Nanobody replacements against Schizosaccharomyces protein C36B7.08c

A glutamate on one of the target's helices stood out at the binding site: in the starting model, arginines from CDR2 and CDR3 of the nanobody converged on it, along with a tyrosine. The target was the putative nucleosome assembly protein C36B7.08c from Schizosaccharomyces. All structures and binding effects described here were inferred by computation, and none was observed in an experiment.

Target sequence: MEAAQAFENLANLEQEFGKAEIEILKKQNELFQPLFEQRRDILKTINNFWVVVLEAAGDEISQYITPEDSVLLEKLENIYVERFNEKEPRDVRISLTFQPNEYLQDDNLTLVKEVRIKEEKAKDDEGLEKKITKYTSQPVDIHWKPGKSLFRKNKKLPPNFFDYFQWTGEEEDDDFDGATLTIFLAEDLFPNAVKYFTEAMTEEASDEDESVDLEEDEEEEDEEDEEGDEEKQEPPSKKSKKSN

Starting nanobody (VHH): QVQLVESGGGSVQAGGSLRLSCAASGYISSIFTMGWFRQAPGKEREGVAALRISSGSTYYADSVKGRFTVSLDNAKNTVYLQMNSLKPEDTALYYCAANTRFSRHYLKPKRYNYWGQGTQVTVSA

In silico complex, binder last:
């Protein structure tokens, strides 16, 4: 009937919207890559930039961070997200680089999590074949110092931030939502890092009426936070951020 | 949930010393930071000292650096504030606080979600 044909036509059109979205992402990755490389160089001059960003990200990150995780995360020097696959622009490589610390061996201060799109065929409740898209990865071989592993000791414990590096997306009883974390890091945190940092600095300034030093020196840090540049251009096509 | 109990307040003359204690109980494995805060009459609550539980790192307000020392006894789940060379300006109600969220703002009261009842410190000229 006429209605049945219209819904078939809408389904076909949805496929074409999907193809268009992929082409848009390919162009975005091409244009943004050199800009993110320049940003990386600038951000190296800002002490503690990425740990401030992680703190400002709120529950999307803090739900995973334990008190002990936070000790290692304070040594975080850089987060970088690379879109490395021209044919599948949703594939990402997320790199975390740390200063020398008490947890990681010196030959393993950069942790690299590569996450790839995998399409699988499944059947719906009516037995019809459909494609399911999921994010998959491989376990990262982390060289922990003796007795310093932050991986949870068994699967009965809740996952913590560093368990992300063991997540694969291919286990049916996996209690770690690595796909959601990957998307947040790659599509929100990384592109909007300056916004998160600026919001944290604004919140700190509103507390200046206290009579004590607001930015206390750490034993290992002898630095003043500089205010970063305001209002770096956000990537086009991103959803609006409401981190206030 | 975390419970905090302070003790050790009192009156001393300028130049004297006091040691405050804060015993923590409950879900203490969730604590990122323990802090000491103070509030003098008519003033806002201000951060004095803080200690990160997992690393042992310590932080101090400029007004107390070199005079106050914060320390932890893990076996007793107790944080101490050793206050030396006390001045009349140190007179205040002192609070112990705990933060169970990831935060790098160690001396800001609004970042702490558990508080003790407070213990009075009075320093005479």
């Amino acid at each position: 009937m006429e209605a049945a044909q219209a819904f078939e036509n809408l389904a076909n059109l949805e496929q074409e919207f999907g193809k268009a979205e992929i082409e848009i992402l390919k162009k975005q990755n091409e244009l943004f890559q050199p800009l993110f490389e320049q940003r990386r160089d600038i951000l190296k001059t800002i002490n503690n930039f990425w740990v401030v960003v992680l703190e400002a990200a709120g529950d999307e990150i803090s739900q995973y961070i334990t008190p002990e995780d936070s000790v290692l995360l304070e040594k975080l020097e850089n987060i970088y997200v690379e879109r490395f696959n021209e044919k599948e622009p949703r594939d990402v490589r997320i790199s975390l680089t740390f200063q020398p610390n008490e947890y990681l061996q010196d030959d393993n201060l950069t942790l690299v999590k590569e996450v790839r799109i995998k399409e699988e065929k499944a059947k719906d409740d009516e037995g019809l074949e459909k494609k399911i898209t999921k994010y998959t990865s491989q376990p990262v071989d982390i060289h922990w110092k003796p007795g310093k592993s932050l991986f949870r000791k068994n699967k009965k414990l809740p996952p913590n931030f560093f368990d992300y590096f063991q997540w694969t997306g291919e286990e049916e009883d996996d209690d770690f939502d690595g796909a959601t974390l990957t998307i947040f890091l790659a599509e929100d945190l990384f592109p909007n890092a300056v916004k998160y940092f600026t919001e944290a600095m604004t919140e700190e300034a509103s507390d200046e009426d206290e009579s004590v030093d607001l930015e206390e020196d750490e034993e290992e840090e002898d630095e003043e936070d500089e205010e970063g540049d305001e209002e770096k251009q956000e990537p086009p096509s991103k959803k609006s951020k409401k981190s206030n | 949930q975390v419970q905090l109990v302070e003790s050790g307040g009192g009156s001393v003359q300028a130049g004297g010393s006091l040691r405050l204690s804060c015993a923590a109980s409950g879900y203490i494995s969730s604590i990122f930071t323990m802090g000491w805060f103070r509030q003098a009459p008519g003033k806002e609550r201000e951060g004095v000292a803080a200690l990160r539980i997992s690393s042992g790192s310590t932080y101090y307000a400029d007004s107390v650096k070199g005079r106050f020392t914060v320390s932890l006894d893990n076996a007793k789940n107790t944080v101490y504030l050793q206050m030396n060379s006390l001045k009349p300006e140190d007179t205040a109600l002192y609070y112990c606080a705990a933060n169970t969220r990831f935060s790098r703002h160690y001396l800001k009261p609004k970042r702490y979600n558990y508080w003790g009842q407070g213990t009075q410190v009075t320093v005479s000229a």

Residues were numbered sequentially along each chain, without an antibody numbering scheme. The glutamate was target E74, which formed salt bridges with binder R52 and R104 and a hydrogen bond with binder Y106. Nearby, binder F102 rested against target L54, E55, I65 and S70, while binder F32 covered target I65, T66, P67 and S70. Binder K110 and R111 paired with D207 and E203, respectively, on an acidic target helix. Each mutant was made from the baseline, meaning the best design up to that point, and compared with it.

1. Against the baseline, the mutant with F32→Y and P109→T lost heavily on predicted affinity. F32 in CDR1 had covered target I65, T66, P67 and S70, whereas P109 in CDR3 had no stable contact. The mutant could not be placed reliably on the target, so its contacts were unknown. The added hydroxyl may have fitted poorly, or removing proline may have loosened CDR3, but the two effects could not be separated. Neither replacement was kept.

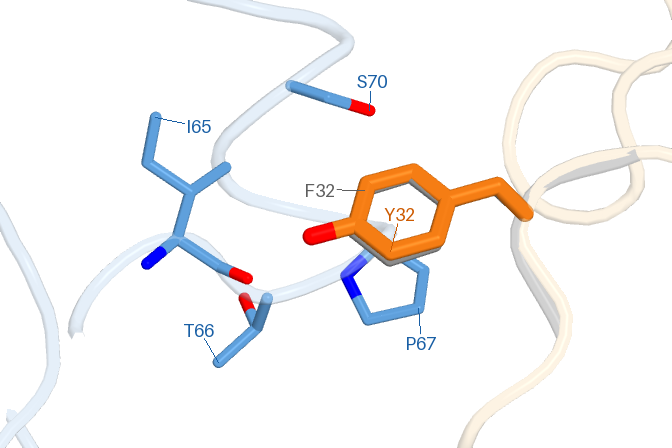
Binder F32→Y, overlaid on the earlier pose beside target I65, T66, P67 and S70, with the old side chain gray, the new one orange and target residues blue. In every panel, a dashed line is a polar contact in that particular model; the text counts only contacts that most of the models share.

2. S29→G appeared roughly inconsequential for predicted binding. This CDR1 position only grazed target P67, as either serine or glycine, although the binder moved somewhat. The serine side chain probably contributed little at the edge of the interface. The baseline stayed as it was.

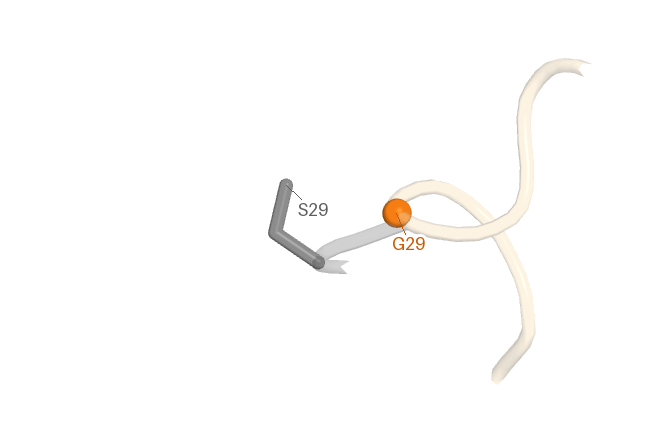
Binder S29→G, with no target residue near enough to be drawn.

3. On a quick pass, S103→M seemed to hurt modelled binding. The CDR3 serine had formed a hydrogen bond with target E55. Methionine merely lay against that glutamate, and the binder took up a different pose. A long, nonpolar side chain was plausibly a poor neighbour for the carboxylate. Serine remained.

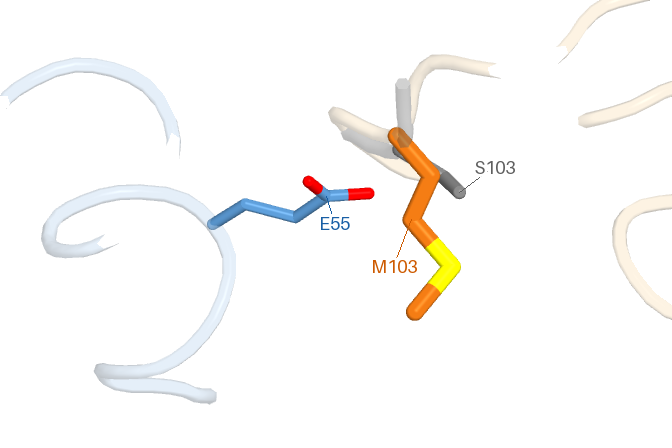
Binder S103→M beside target E55.

4. The likely effect of Y106→L was weaker predicted binding. The CDR3 tyrosine had donated a hydrogen bond to target E74, while leucine, shorter and without a hydroxyl, made no lasting contact. The binder also docked differently, so the cost may have come from the ring's role in shaping the loop as well as from the missing bond. The replacement was dropped.

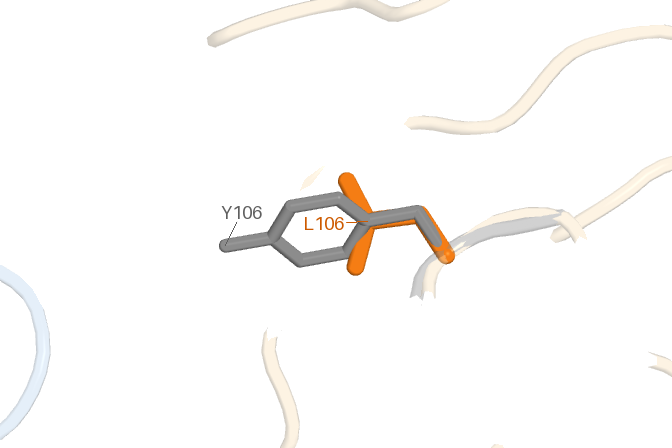
Binder Y106→L, with the old binder overlaid on the new pose and no target residue near enough to be drawn.

5. Y59→W seemed to diminish computed affinity. Neither residue at this CDR2 position touched the target consistently. However, the pose shifted, binder R52 lost its hydrogen bond to target S70, and binder R104 no longer packed against target E55. The larger ring may have acted indirectly by disturbing the neighbouring loops. Tyrosine was retained.

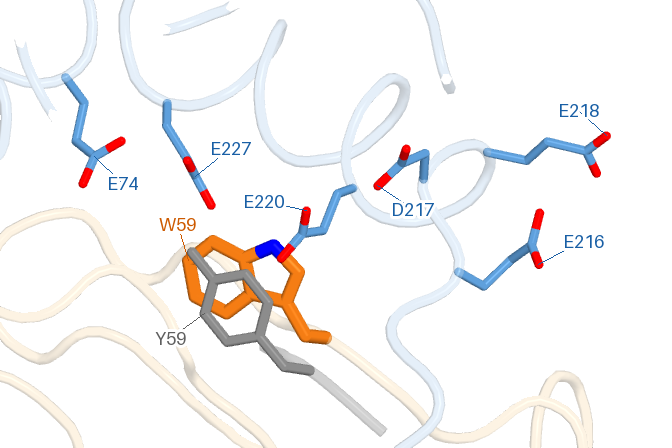
Binder Y59→W, shown with target E74, E216, D217, E218, E220 and E227.

6. After S103→D, predicted binding to the target improved. The local contact did not explain this, since a hydrogen bond to target E55 gave way to a negative charge close to that same glutamate. The pose adjusted, however: binder F102 extended its packing to target L73 and E74, and binder S54 formed a hydrogen bond with the backbone of target E68. Binder R104 gave up its salt bridge to target E74. The better seating of F102 may have outweighed the repulsion. This mutant became the baseline.

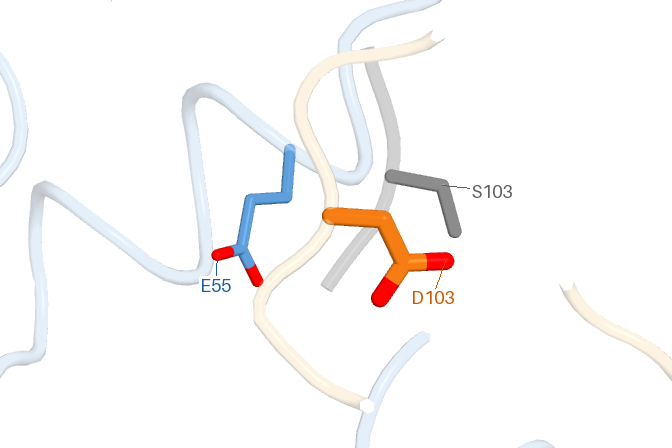
Binder S103→D beside target E55.

7. The mutant carrying R52→S and S54→A, both in CDR2, beat the baseline on predicted affinity. R52 had made a hydrogen bond to target S70 and a salt bridge to target E74, and serine kept no stable contact. At binder position 54, the hydrogen bond to the target E68 backbone disappeared, and alanine settled against target P67 as the pose shifted. A methyl group suits the nonpolar ring of proline, and smaller side chains may have let the loop sit more comfortably. Neither replacement could be credited alone, and both were carried forward.

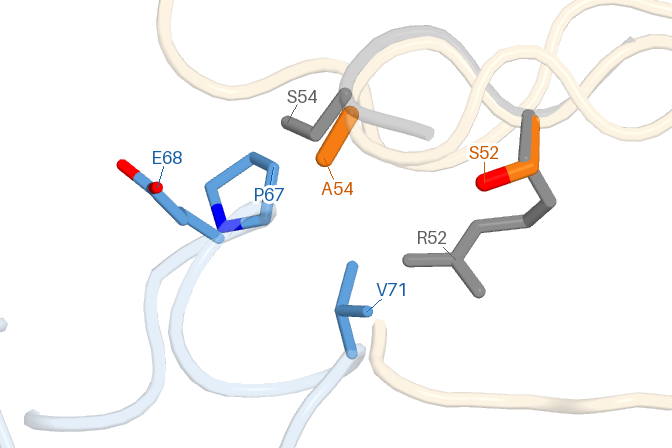
Binder R52→S and S54→A near target P67, E68 and V71, with the old binder overlaid on the new pose.

8. D103→K with R104→N appeared strongly detrimental to predicted binding. R104 had stretched across target N48, V51, E55 and E74, engaging E55 through both a salt bridge and a backbone hydrogen bond. The short, neutral asparagine reached only E55, with packing and a hydrogen bond. Binder K103 and K110 gained salt bridges to target E203 and D207, but binder F102 lost contact with target E74 and binder H105 lost its hydrogen bond to target E204. Losing the arginine's reach was a plausible cause, though lysine could also have pulled CDR3 out of position. Both replacements were discarded.

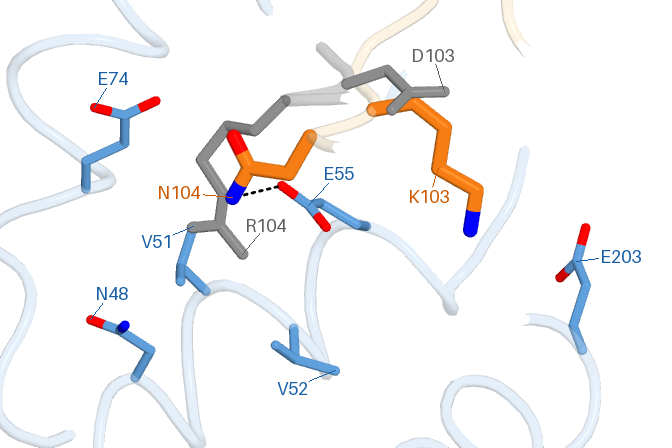
Binder D103→K and R104→N among target N48, V51, V52, E55, E74 and E203.

9. At a glance, I28→T with S52→N seemed to hurt computed binding. Position 28 in CDR1 had no steady contact before or after. At position 52 in CDR2, asparagine brushed target E74, where serine had made no lasting contact, and the pose shifted. These contacts offered no clear reason for the decline. The baseline was unchanged.

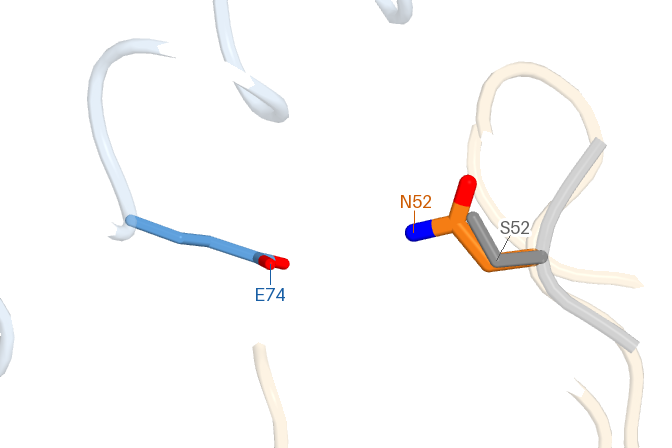
Binder S52→N near target E74.

10. R101→K with R111→K, both in CDR3, was expected to make binding weaker. R101 had grazed target E230, and lysine lost that contact. R111 had packed against target E203 while forming a salt bridge with D207; in the shifted pose, lysine made only a salt bridge to E203. Charge was conserved at both positions, which suggested that arginine's broader, flatter head group mattered at one or both. The arginines stayed.

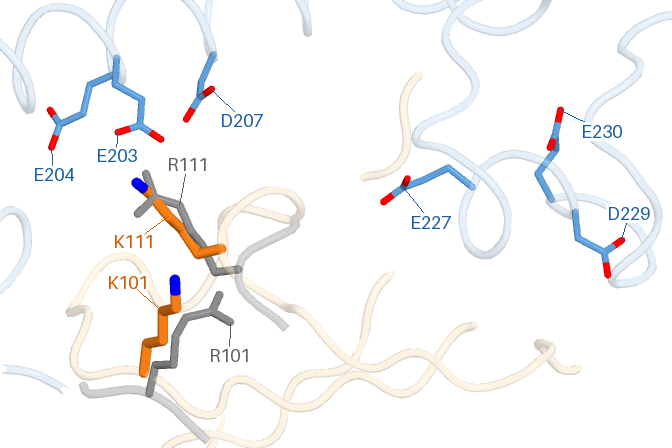
Binder R101→K and R111→K with target E203, E204, D207, E227, D229 and E230.

11. R101→S, made alone, seemed to lower predicted affinity. The faint contact with target E230 vanished, and the binder adopted another pose. So slight a contact was a thin explanation. Arginine may have supported the CDR3 conformation or added attraction to the target's acidic tail, although the preceding lysine mutant left open whether charge alone would suffice. R101 was retained.

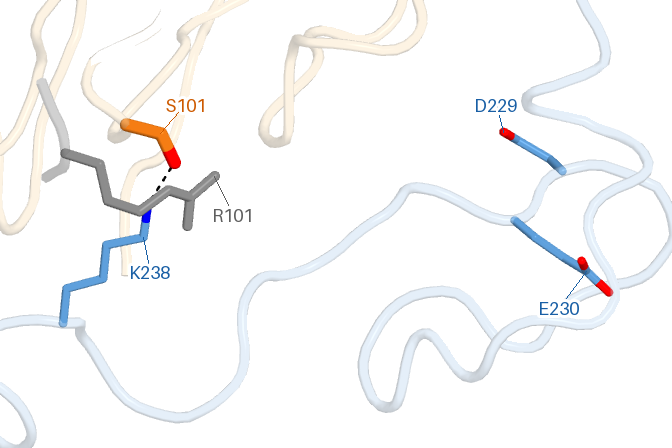
Binder R101→S with target D229, E230 and K238.

12. Following S55→H, modelled binding was sharply reduced. Both serine and histidine at this CDR2 position lay against target V71, but the mutant bound in a different pose. The imidazole ring may have been too bulky to fit beside the valine in the original orientation. The baseline kept its serine.

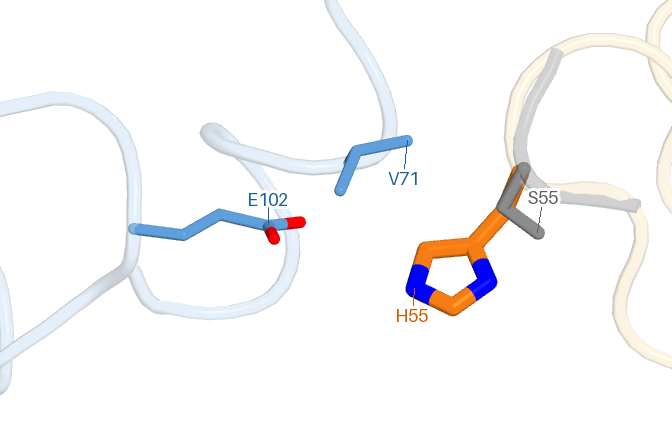
Binder S55→H with target V71 and E102, the old binder overlaid on the new pose.

13. The mutant with Y106→W and Y112→L, both in CDR3, fell behind the baseline on predicted affinity. Tryptophan only skimmed target E74, to which Y106 had been hydrogen-bonded, and leucine lost the light contact of Y112 with target E227. As the pose shifted, binder R104 switched its salt bridge from target E55 to E74, and binder H105 gained a hydrogen bond to target E55. Binder F102 pulled away from target L73 and E74, which may have been the main cost, although it could not be assigned to either replacement. Both tyrosines remained.

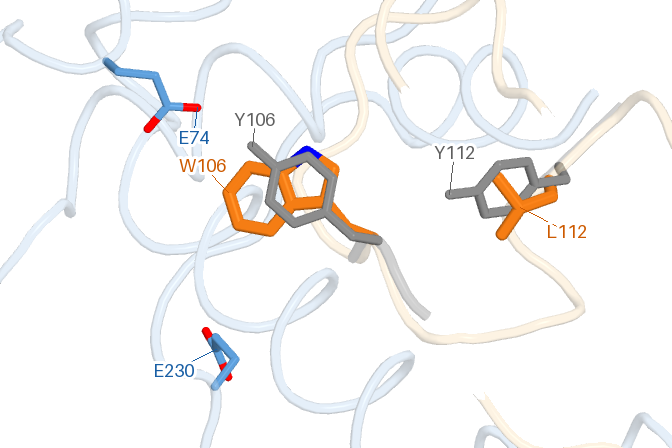
Binder Y106→W and Y112→L with target E74 and E230.

14. P109→V with R111→K appeared unfavorable for computed binding. In CDR3, valine lost the proline's marginal contact with target E227. Lysine hardly reached target E203 and lacked the arginine's salt bridge to target D207, which binder K110 picked up in the shifted pose. This echoed the earlier mutant with K111, but removing proline's backbone constraint could have contributed too. Neither replacement was adopted.

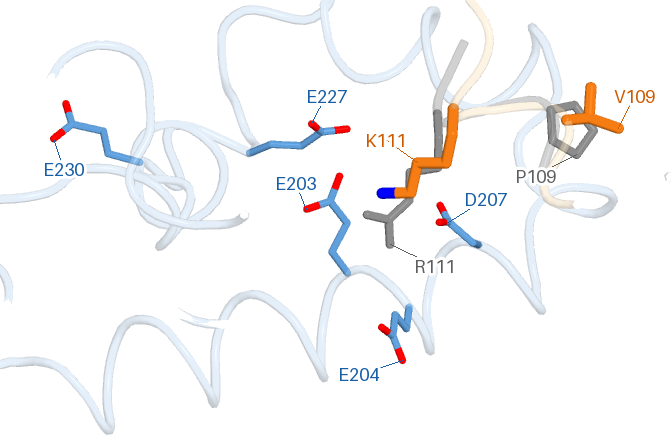
Binder P109→V and R111→K with target E203, E204, D207, E227 and E230.

15. On a first look, F102→W with K108→V, both in CDR3, seemed to help predicted binding. Tryptophan kept the phenylalanine's packing against target V51, L54, E55, I65, S70, L73 and E74, and added a hydrogen bond to E74, while binder Y106 lost its own bond to that glutamate. An indole suits such a pocket, offering a broad nonpolar face and an NH donor for the acidic rim. Valine gave up the lysine's salt bridge to target E208 and rested against D207, with which binder K110 gained a salt bridge as the pose shifted. Either replacement, or both, could have produced the gain. The pair entered the baseline.

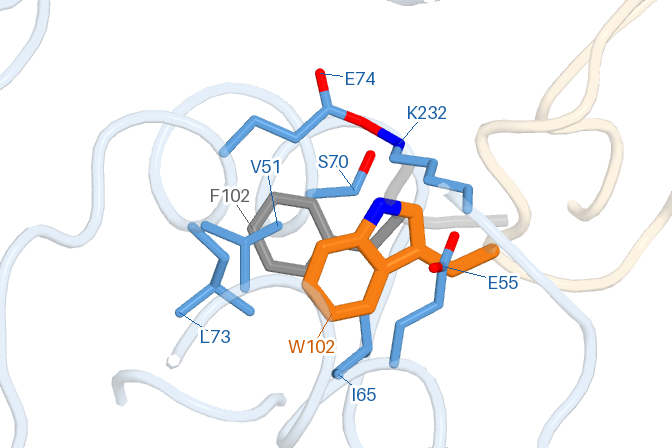
Binder F102→W among target V51, E55, I65, S70, L73, E74 and K232.

16. F32→I with R111→D was expected to make binding much weaker. In the baseline, F32 in CDR1 covered target I65, T66, P67 and S70, and R111 in CDR3 formed salt bridges with target E203 and D207. No trustworthy pose emerged for the mutant. Isoleucine removed a flat aromatic surface, and aspartate reversed the charge facing an acidic helix, so either could have been responsible. The baseline stood.

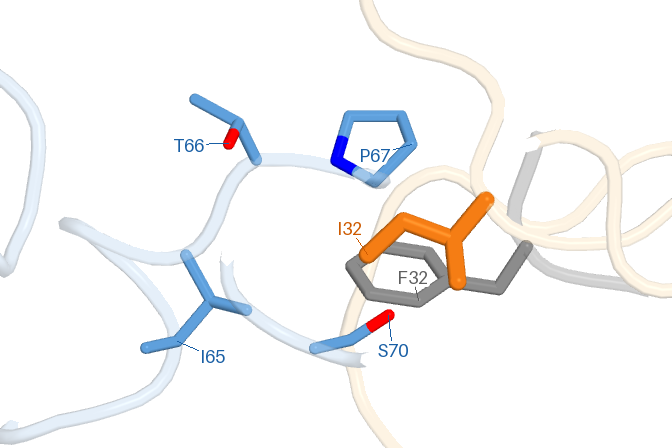
Binder F32→I beside target I65, T66, P67 and S70.

The best design overall was mutant 15, which carried R52→S, S54→A, F102→W, S103→D and K108→V. It was predicted to bind far better than the starting nanobody, and its interface was modelled with confidence.

Final sequence: QVQLVESGGGSVQAGGSLRLSCAASGYISSIFTMGWFRQAPGKEREGVAALSIASGSTYYADSVKGRFTVSLDNAKNTVYLQMNSLKPEDTALYYCAANTRWDRHYLVPKRYNYWGQGTQVTVSA

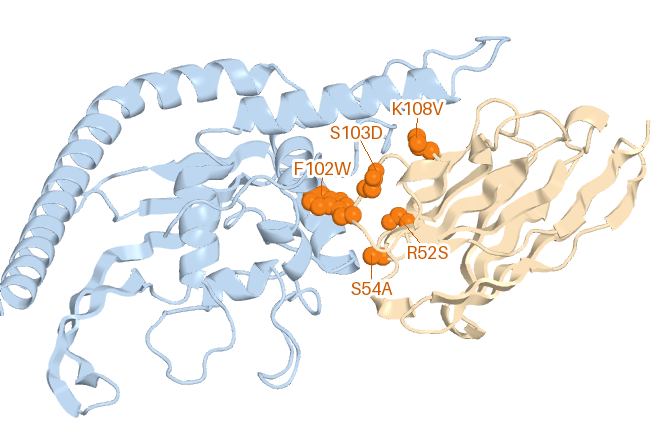
The final complex, with the target pale blue, the binder pale orange and the side chains that differ from the start shown as orange spheres.

Taken together, the predictions favored a large aromatic residue at binder position 102, filling the pocket around target V51, L54, I65 and L73; in the best design this was a tryptophan that also hydrogen-bonded to target E74. They favored keeping binder F32 over target I65 to P67 and binder R104 across target V51, E55 and E74, although both were replaced only in double mutants. Facing the target's acidic helix, the preferred arrangement had binder H105 hydrogen-bonded to E204, K110 paired with D207 and E210, and R111 paired with E203 and D207, with V108 resting against D207. In CDR2, small residues fared best: binder S52, with A54 against target P67 and E68, and S55 against target V71.

The predictions argued against bulk at binder position 55, tryptophan at 59, methionine at 103, leucine at 106 and serine at 101. Every mutant that replaced binder P109 or R111 also fared worse, though always with a second replacement present. Despite the target's acidity, extra salt bridges were no guarantee of stronger predicted binding: the best design had given up R52 and K108 and carried D103, apparently doing better through well-seated loops and a filled aromatic pocket.